User: The target is a DUF4242 domain-containing protein from Mycobacteriaceae: MSGAVPTATRFLVEWYRPDLTPQSTDDLVADLDRATADLSAEGSPVWVLMTLAVPTDEVLYGVFAAHSPDVVQAACIRAGAAPERMSYDVDARITEHFRVGSSGPPPQLAV

The starting binder is a nanobody, numbered sequentially along its chain: QVQLQESGGGLVQAGGSLRLSCAASGNIFNIYGAGWYRQAPGKEREFVAAIQGLGTTAYADSVKGRFTISRDNAKNTVYLQMNSLKPEDTAVYYCASGDEAYWGQGTQVTVSS

Predicted structure:
Amino acid sequence: MSGAVPTATRFLVEWYRPDLTPQSTDDLVADLDRATADLSAEGSPVWVLMTLAVPTDEVLYGVFAAHSPDVVQAACIRAGAAPERMSYDVDARITEHFRVGSSGPPPQLAV
Amino acid sequence: QVQLQESGGGLVQAGGSLRLSCAASGNIFNIYGAGWYRQAPGKEREFVAAIQGLGTTAYADSVKGRFTISRDNAKNTVYLQMNSLKPEDTAVYYCASGDEAYWGQGTQVTVSS
């Protein structure tokens, strides 16, 4: 990595979603996949890294990587789901289970 | 500490094809997607292609119709098929995880006229 390209940072988006279902989550994630691809092709790289649905709280979370919060907000709006809240400079850590490149039997849960 | 390793670069005549590969040491591409970038001498690194976590693809205008990004999640590998290559495509090509936290060391592509 060289030149003037800065390192992307991570953002946490929160959506309040009454009656959250697996299908409505899948639909939003598909719309986000398209919106982020389009913005990336337009020169504003942005990525959806993870979504977490918490139906008992009627909340969906999304973790994004991007170079500005404005790009994350644009992706969400294009996907039809304006953020309820956005947190910046998020430090997302993934357990060793997802970081291990083992090709053997399914990995054991690290937690 | 995911490692990304590009391969498949080389010298090719204009109009030719190459297929680049980027192998990850972990299950990262099906979660985060992947991107290809390139940097020619004296120029800024530029976006080439992306595949998002659910598989939606995007391309820079300069490569649209000629390059195809794909992935094989079972092999933790992302590919860039480059067809109809032009001398302007000469660059070091880098793969990156979708979160841009991990980058490969790059593979040289040289297109002679």
């Amino acid at each position: 990595m060289s030149g003037a390209v800065p390192t992307a940072t991570r953002f946490l988006v929160e959506w309040y979603r009454p009656d959250l279902t697996p299908q409505s989550t899948d639909d939003l994630v598909a719309d986000l996949d398209r919106a982020t691809a389009d913005l990336s092709a337009e020169g504003s790289p942005v990525w959806v890294l993870m979504t977490l649905a918490v139906p008992t709280d009627e909340v969906l979370y999304g973790v994004f990587a991007a170079h500005s919060p404005d790009v994350v907000q644009a992706a969400c709006i294009r996907a039809g789901a304006a953020p309820e809240r956005m947190s910046y400079d998020v430090d997302a850590r993934i357990t060793e289970h997802f970081r291990v490149g083992s090709s053997g039997p399914p990995p054991q849960l690290a937690v | 500490q995911v490692q990304l390793q590009e391969s498949g670069g080389g010298l090719v005549q204009a109009g030719g094809s190459l297929r680049l590969s980027c192998a990850a040491s972990g299950n990262i591409f099906n979660i985060y997607g992947a991107g290809w970038y390139r940097q020619a001498p004296g120029k800024e690194r530029e976006f080439v292609a992306a595949i998002q976590g659910l598989g939606t693809t995007a391309y820079a205008d300069s490569v649209k119709g000629r390059f195809t990004i794909s992935r094989d999640n079972a092999k933790n590998t992302v590919y860039l098929q480059m067809n109809s290559l032009k001398p302007e495509d000469t660059a070091v090509y880098y793969c990156a995880s979708g979160d841009e936290a991990y980058w490969g060391q790059g593979t040289q592509v040289t297109v002679s006229s």

All structures and binding effects here are computed, not measured.

The first variant combines Gly53→Glu, Thr56→Ile and Glu100→Leu. In the binder's CDR2, Gly53 grazes target Asp33, while Thr56 hydrogen-bonds to it and rests on target Ala37. In CDR3, Glu100 meets target Ala8 and hydrogen-bonds to target His67. Is it correct to say this variant outperforms the start?

Advisor: Incorrect; it is predicted to underperform badly, with no reliable bound pose. Lost hydrogen bonds or repulsion between Glu53 and target Asp33 could be responsible, but the three effects cannot be separated. The start remains the parent sequence, which only an improved variant replaces.

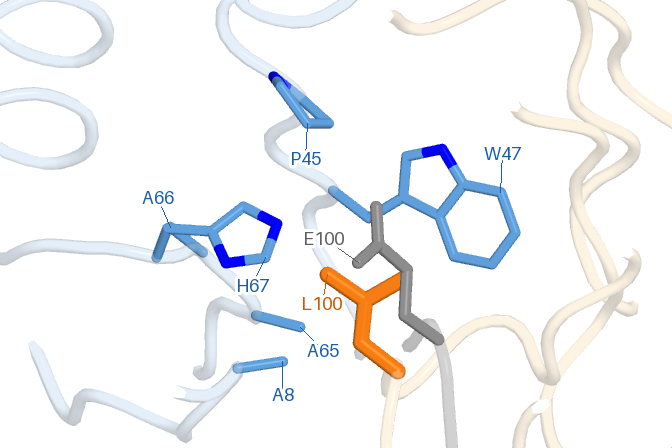
Glu100→Leu is shown near target Ala8, Trp47 and His67, with the old side chain gray, the new one orange and target residues blue. Each close-up shows one of several predicted models, with close polar atoms joined by dashes; the text follows the consensus of the predictions, so the two can differ.

User: Binder Tyr59, in CDR2, only brushes target Ala41. Is Tyr59→Val harmful or helpful to the complex?

Advisor: Helpful, by prediction, so Val59 enters the parent sequence. Valine makes the same faint contact, but the pose shifts and the binder's framework Phe47 gains a contact with target Pro45. The benefit may therefore come indirectly, from how the nanobody sits.

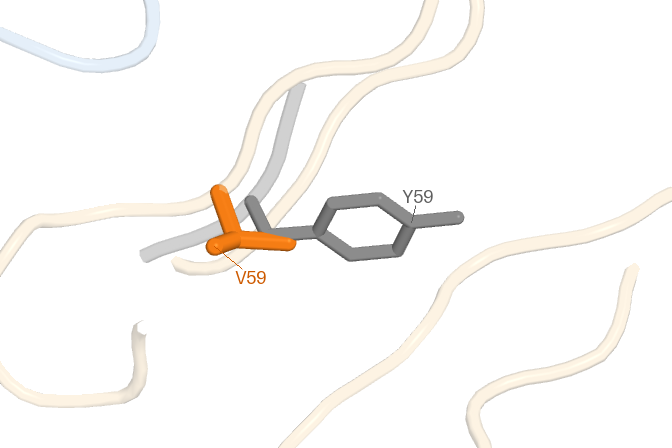
Tyr59→Val is shown with no target residue close enough to be drawn.

User: Consider Asn30→Ile, Gln52→Asn and Thr56→Ser together. Asn30, in CDR1, has no steady target contact. Gln52, in CDR2, lies against target Asp33, Thr36, Ala37 and Trp47, hydrogen-bonding to Thr36 and the backbone of target Val46. Thr56 bonds to target Asp33. Is the binder likely to become stickier?

Advisor: No, it is predicted to be far less sticky, and its placement becomes uncertain. Asparagine is one carbon shorter than glutamine and may fall short of both hydrogen-bond partners, although this variant does not isolate that change.

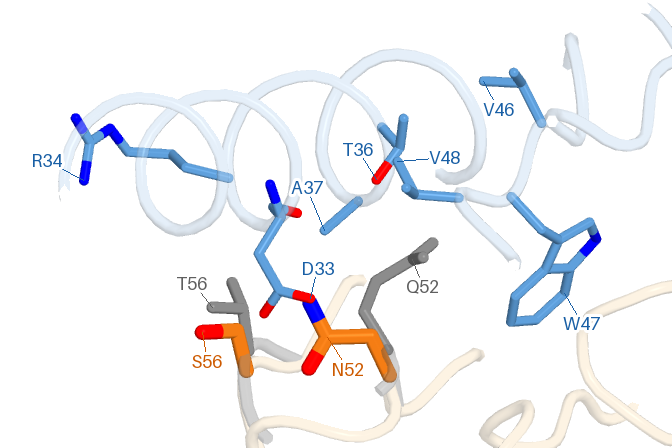
Gln52→Asn and Thr56→Ser are laid onto the parent's pose beside target Asp33, Thr36, Val46 and Trp47.

User: Binder Gly33 and Gly35, in CDR1, both skim target Trp47. Asp99, in CDR3, forms a salt bridge with target Arg10 and leans on target Leu49. Is binding gained or reduced with Gly33→Ile, Gly35→Glu and Asp99→Trp?

Advisor: Greatly reduced in the prediction, which yields no dependable complex. Tryptophan cannot keep the salt bridge, and two new side chains may crowd target Trp47. Any of these changes could contribute.

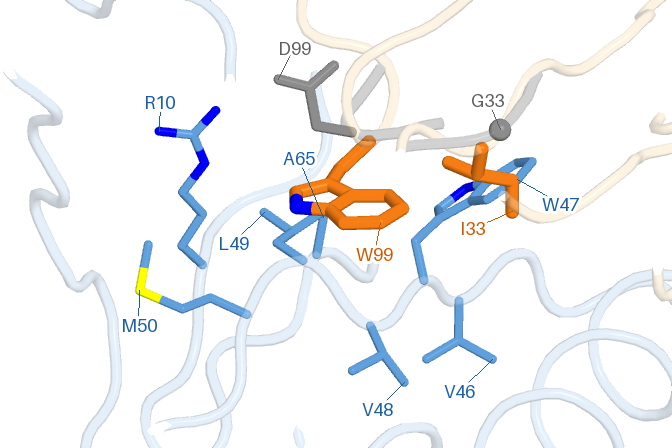
Asp99→Trp and Gly33→Ile are laid onto the parent's pose near target Arg10, Trp47 and Leu49.

User: Binder Ala58, in CDR2, sits against target Ala37. Classify Ala58→Leu as affinity-enhancing, affinity-reducing or neutral.

Advisor: Strongly affinity-reducing, as modelled, with no convincing pose. Alanine's methyl group already reaches the target helix, so leucine probably has too little room and pushes the surfaces apart.

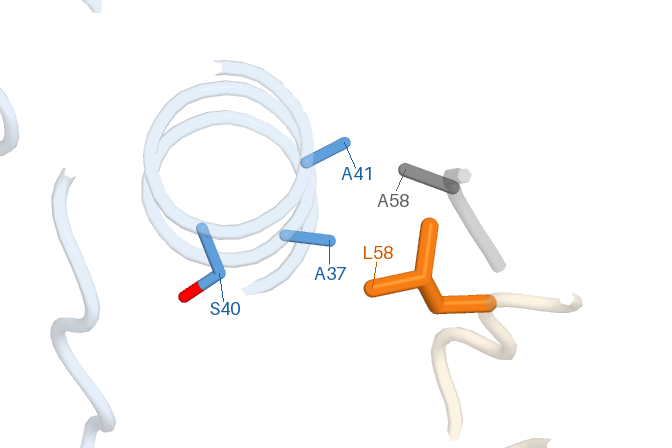
Ala58→Leu is shown with target Ala37, Ser40 and Ala41.

User: Rate Gly35→Asp alone as a modification to binding, given this glycine's slight contact with target Trp47.

Advisor: Very harmful, most likely: the prediction cannot place the binder with confidence. A carboxylate here may be partly buried beside the aromatic ring, giving up water without gaining a charged partner.

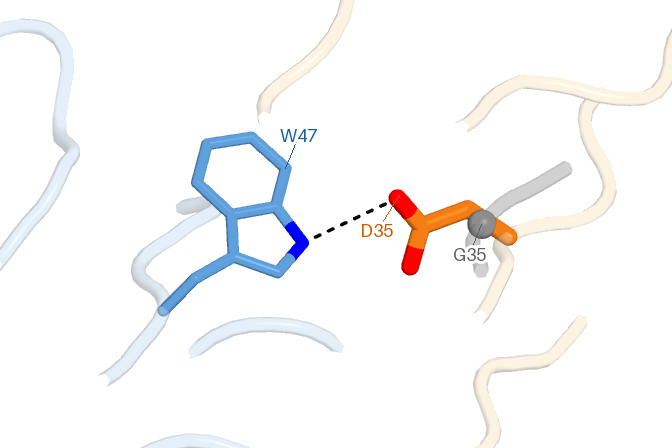
Gly35→Asp is shown beside target Trp47.

User: In the parent sequence, Glu100 touches target Ala8 and hydrogen-bonds to target Trp47 and His67. Is it correct to say Glu100→Trp outperforms it?

Advisor: Incorrect; it is predicted to underperform. The tryptophan spreads over target Pro6, Ala8, Pro45, Trp47, Ala65, Ala66 and His67, but the hydrogen bonds disappear. The pose also shifts, and binder Phe47 leaves target Pro45. Broader packing apparently fails to repay those losses.

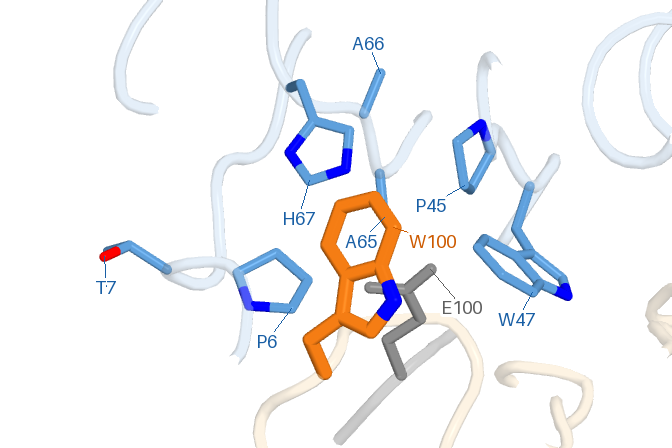
Glu100→Trp is shown among target Pro6, Pro45, Trp47 and His67.

User: Is Gly35→His, again replacing the glycine that grazes target Trp47, harmful or helpful?

Advisor: Harmful, according to the prediction. Histidine only brushes target Ser40 and Trp47, and the binder moves. Its Tyr32 loses target Leu49, its Ala50 loses target Trp47, and its Gln52 stops packing against target Thr36. Making room for the ring seems to unseat other contacts.

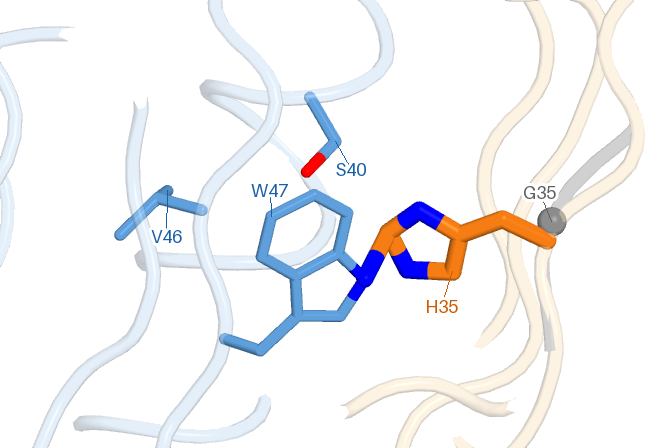
Gly35→His is shown with target Ser40, Val46 and Trp47.

User: Binder Thr56 rests on target Asp33 and Ala37, hydrogen-bonding to Asp33 through both backbone and side chain. Is Thr56→Ser alone likely to make the binder stickier?

Advisor: Yes, it is predicted to be stickier, and Ser56 joins the parent sequence. Serine keeps the bonds to Asp33, packs against target Arg34 instead of Ala37, and hydrogen-bonds to the Arg34 backbone. The backbones of binder Gly55 and Thr57 gain bonds to target Asp33 and Arg34, respectively. Dropping the methyl while keeping the hydroxyl probably lets the loop settle closer to the helix. This also suggests that the earlier triple variant containing Ser56 suffers from its other mutations.

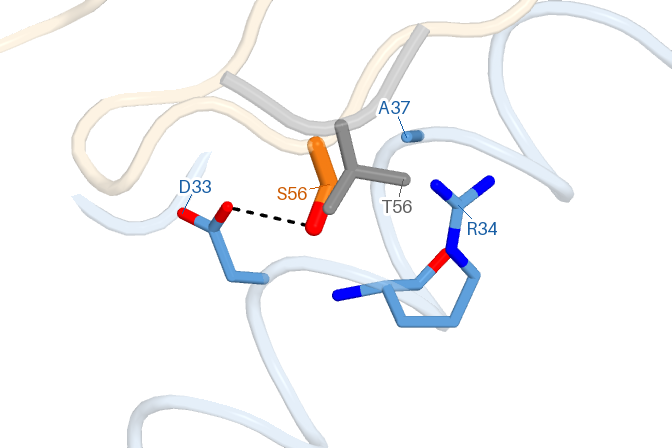
Thr56→Ser is shown with target Asp33, Arg34 and Ala37.

User: Binder Gly35 and CDR2's Ile51 lightly touch target Trp47, as Val59 does target Ala41. Is binding gained or reduced with Gly35→Trp, Ile51→Arg and Val59→Thr?

Advisor: Predicted binding is sharply reduced, and no trustworthy pose emerges. Crowding at position 35 would fit the other substitutions there, but the new arginine or the loss of Val59 could also matter.

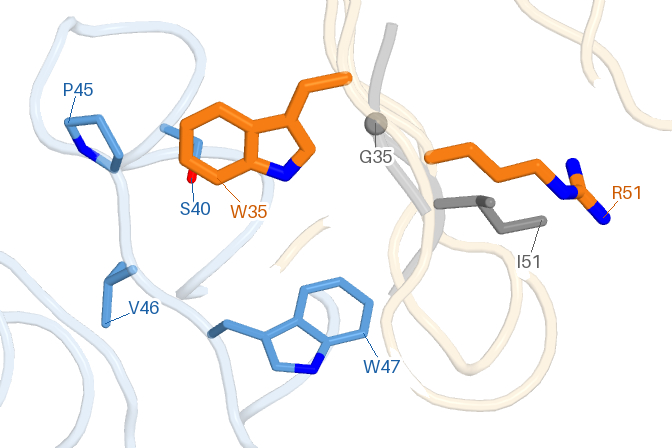
Gly35→Trp and Ile51→Arg are shown near target Ser40, Pro45, Val46 and Trp47.

User: Binder Tyr32, in CDR1, lies against target Leu49 and Ile94. How would you classify Tyr32→Phe?

Advisor: Neutral in predicted affinity, so tyrosine stays. Phenylalanine keeps the Leu49 contact and loses Ile94, suggesting that the ring does the useful work on this hydrophobic patch and the hydroxyl adds little.

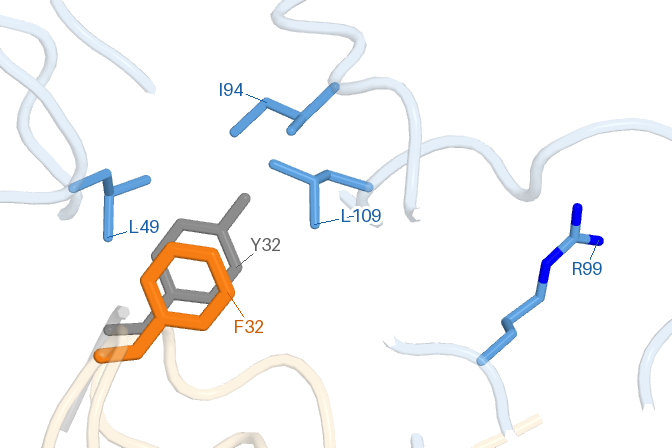
Tyr32→Phe is shown with target Leu49 and Ile94.

User: Rate Ile51→Val, Ser56→Tyr and Gly98→Asp together. Ile51 skims target Trp47, Ser56 hydrogen-bonds to target Asp33 and Arg34, and the backbone of Gly98, in CDR3, bonds to target Trp47.

Advisor: Severely harmful, most likely, with no credible complex predicted. Tyrosine may be too large for serine's place against the helix, and aspartate may disturb the backbone bond at position 98. No single mutation can be blamed.

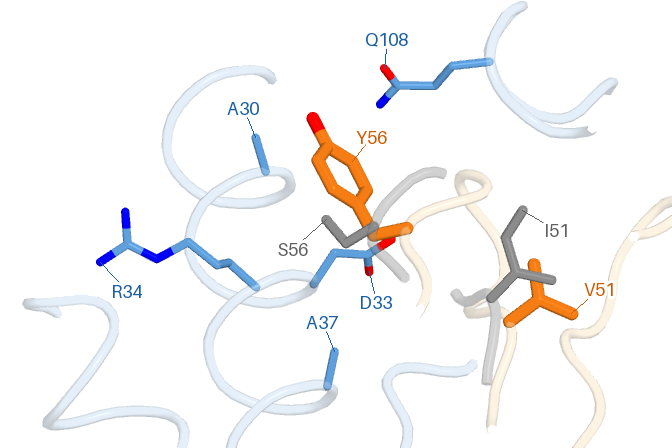
Ser56→Tyr and Ile51→Val are shown near target Asp33, Arg34 and Ala37.

User: The backbone of binder Gly55, in CDR2, hydrogen-bonds to target Asp33. Is it correct to say Gly55→Glu outperforms the parent sequence?

Advisor: Incorrect; it is expected to underperform by a wide margin, and its pose is unresolved. The loop may need a backbone shape that glycine adopts most easily. Repulsion from Asp33 could add to the cost.

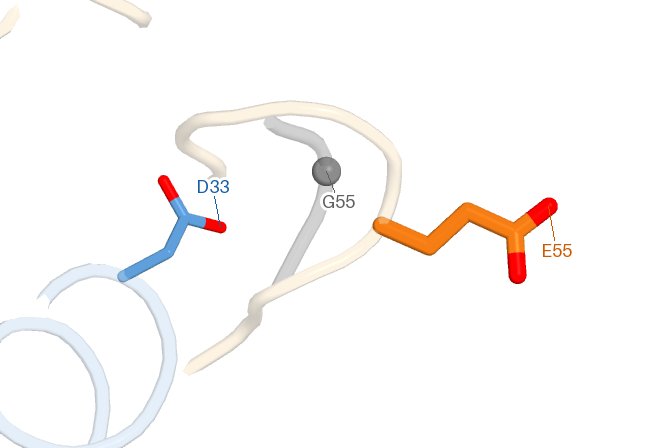
Gly55→Glu is laid onto the parent's pose beside target Asp33.

User: Binder Asn27, in CDR1, makes glancing contact with target Val100, Gly101 and Ser102. Is Asn27→Asp harmful or helpful?

Advisor: Neither; it is computed to be roughly neutral and is not kept. Aspartate still grazes target Val100 and Gly101, while binder Tyr32 loses target Ile94. These contacts appear to count for little.

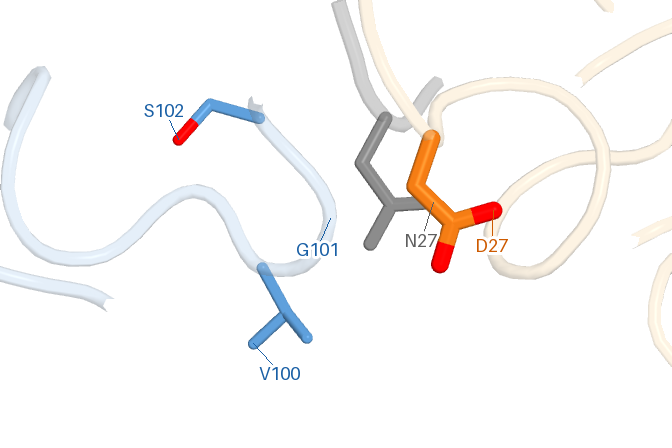
Asn27→Asp is shown with target Val100, Gly101 and Ser102.

User: Gly55→Ser puts a small, uncharged side chain on the residue whose backbone bonds to target Asp33. Is it likely to make the binder stickier?

Advisor: No, it is predicted to be much less sticky. The backbone bond survives, so the contacts do not explain the drop. Since serine and glutamate both fare badly, a need for glycine's flexibility or small size is more plausible than charge alone.

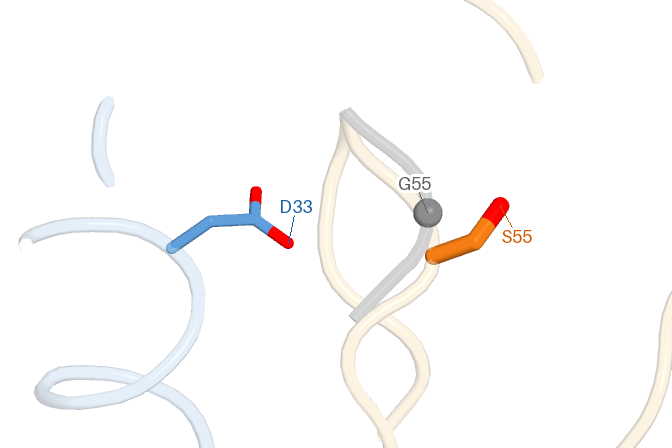
Gly55→Ser is shown beside target Asp33.

User: Binder Gly53 now makes a backbone hydrogen bond to target Asp33, Ala58 rests on target Ala37, and Ala101, in CDR3, just reaches target Arg10. Is binding gained or reduced with Gly53→Ala, Ala58→Gly and Ala101→Asp?

Advisor: Gained, in the prediction, and all three enter the parent sequence. Ala53 keeps the backbone bond, Gly58 lightly touches target Ala37 and Ala41, and Asp101 forms a salt bridge with target Arg10. The pose shifts, bringing binder Tyr37 against target Pro45 and binder Glu100 against target Trp47. The new charge pair and the extra room at position 58 may both help, but neither is tested alone.

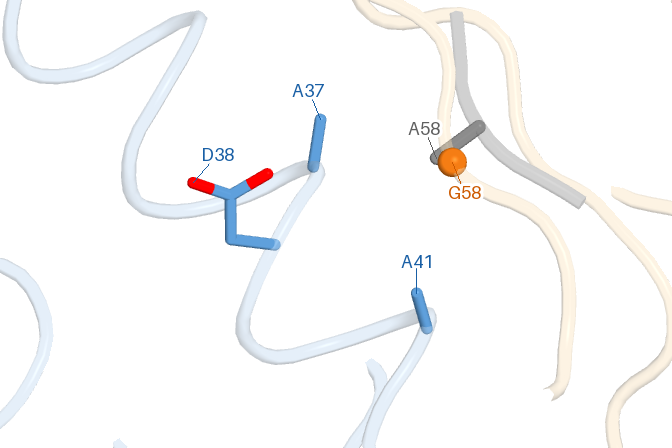
Ala58→Gly is shown with target Ala37, Asp38 and Ala41.

User: Binder Ser56 nestles against target Asp33 and Arg34 and hydrogen-bonds to both. Classify the Ser56→Val variant.

Advisor: Strongly affinity-reducing, by prediction, with no reliable pose, so serine stays. Valine lacks the hydroxyl and restores branching like threonine's, probably costing both hydrogen bonding and the close fit to the helix.

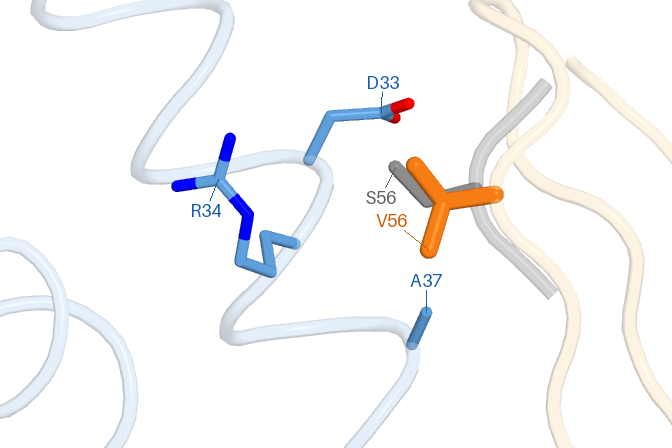
Ser56→Val is shown with target Asp33, Arg34 and Ala37.

User: Which design is best overall?

Advisor: The one carrying Gly53→Ala, Thr56→Ser, Ala58→Gly, Tyr59→Val and Ala101→Asp. It is predicted to bind far better than the start, with a confidently modelled interface.

Its sequence is: QVQLQESGGGLVQAGGSLRLSCAASGNIFNIYGAGWYRQAPGKEREFVAAIQALGSTGVADSVKGRFTISRDNAKNTVYLQMNSLKPEDTAVYYCASGDEDYWGQGTQVTVSS

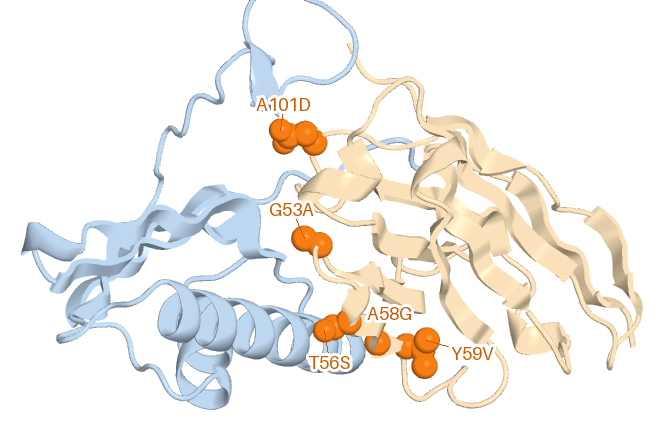
The whole final complex is shown with the target pale blue, the binder pale orange and the side chains that differ from the start as orange spheres.

User: What does this target want from a binder?

Advisor: The predictions favor a compact CDR2 lying close to the target helix. The backbone of binder residues 53 to 56 hydrogen-bonds to target Asp33, and that of Thr57 to target Arg34. Position 55 does best as glycine, 56 as a small hydroxyl-bearing serine, and 58 as a very small residue. Valine is preferred to tyrosine at 59. Gln52 has the length and polar tip to reach target Thr36 and the Val46 backbone.

In CDR3, they favor acidic side chains with defined partners: Glu100 for target Trp47 and His67, and Asp101 for target Arg10, while the Gly98 backbone bonds to target Trp47. Packing completes the interface, with binder Tyr32 and Asp99 on target Leu49, Ala50 on target Trp47, Tyr37 on target Pro45, Phe47 on target Ser40 and Ala41, and Val2 on target Val100.

The predictions tolerate Asp27 and Phe32 in the binder without rewarding them. They argue against replacing Gly35 or Gly55, adding bulk at 58, removing the hydroxyl at 56, or trading the hydrogen bonds of Glu100 for a larger hydrophobic surface.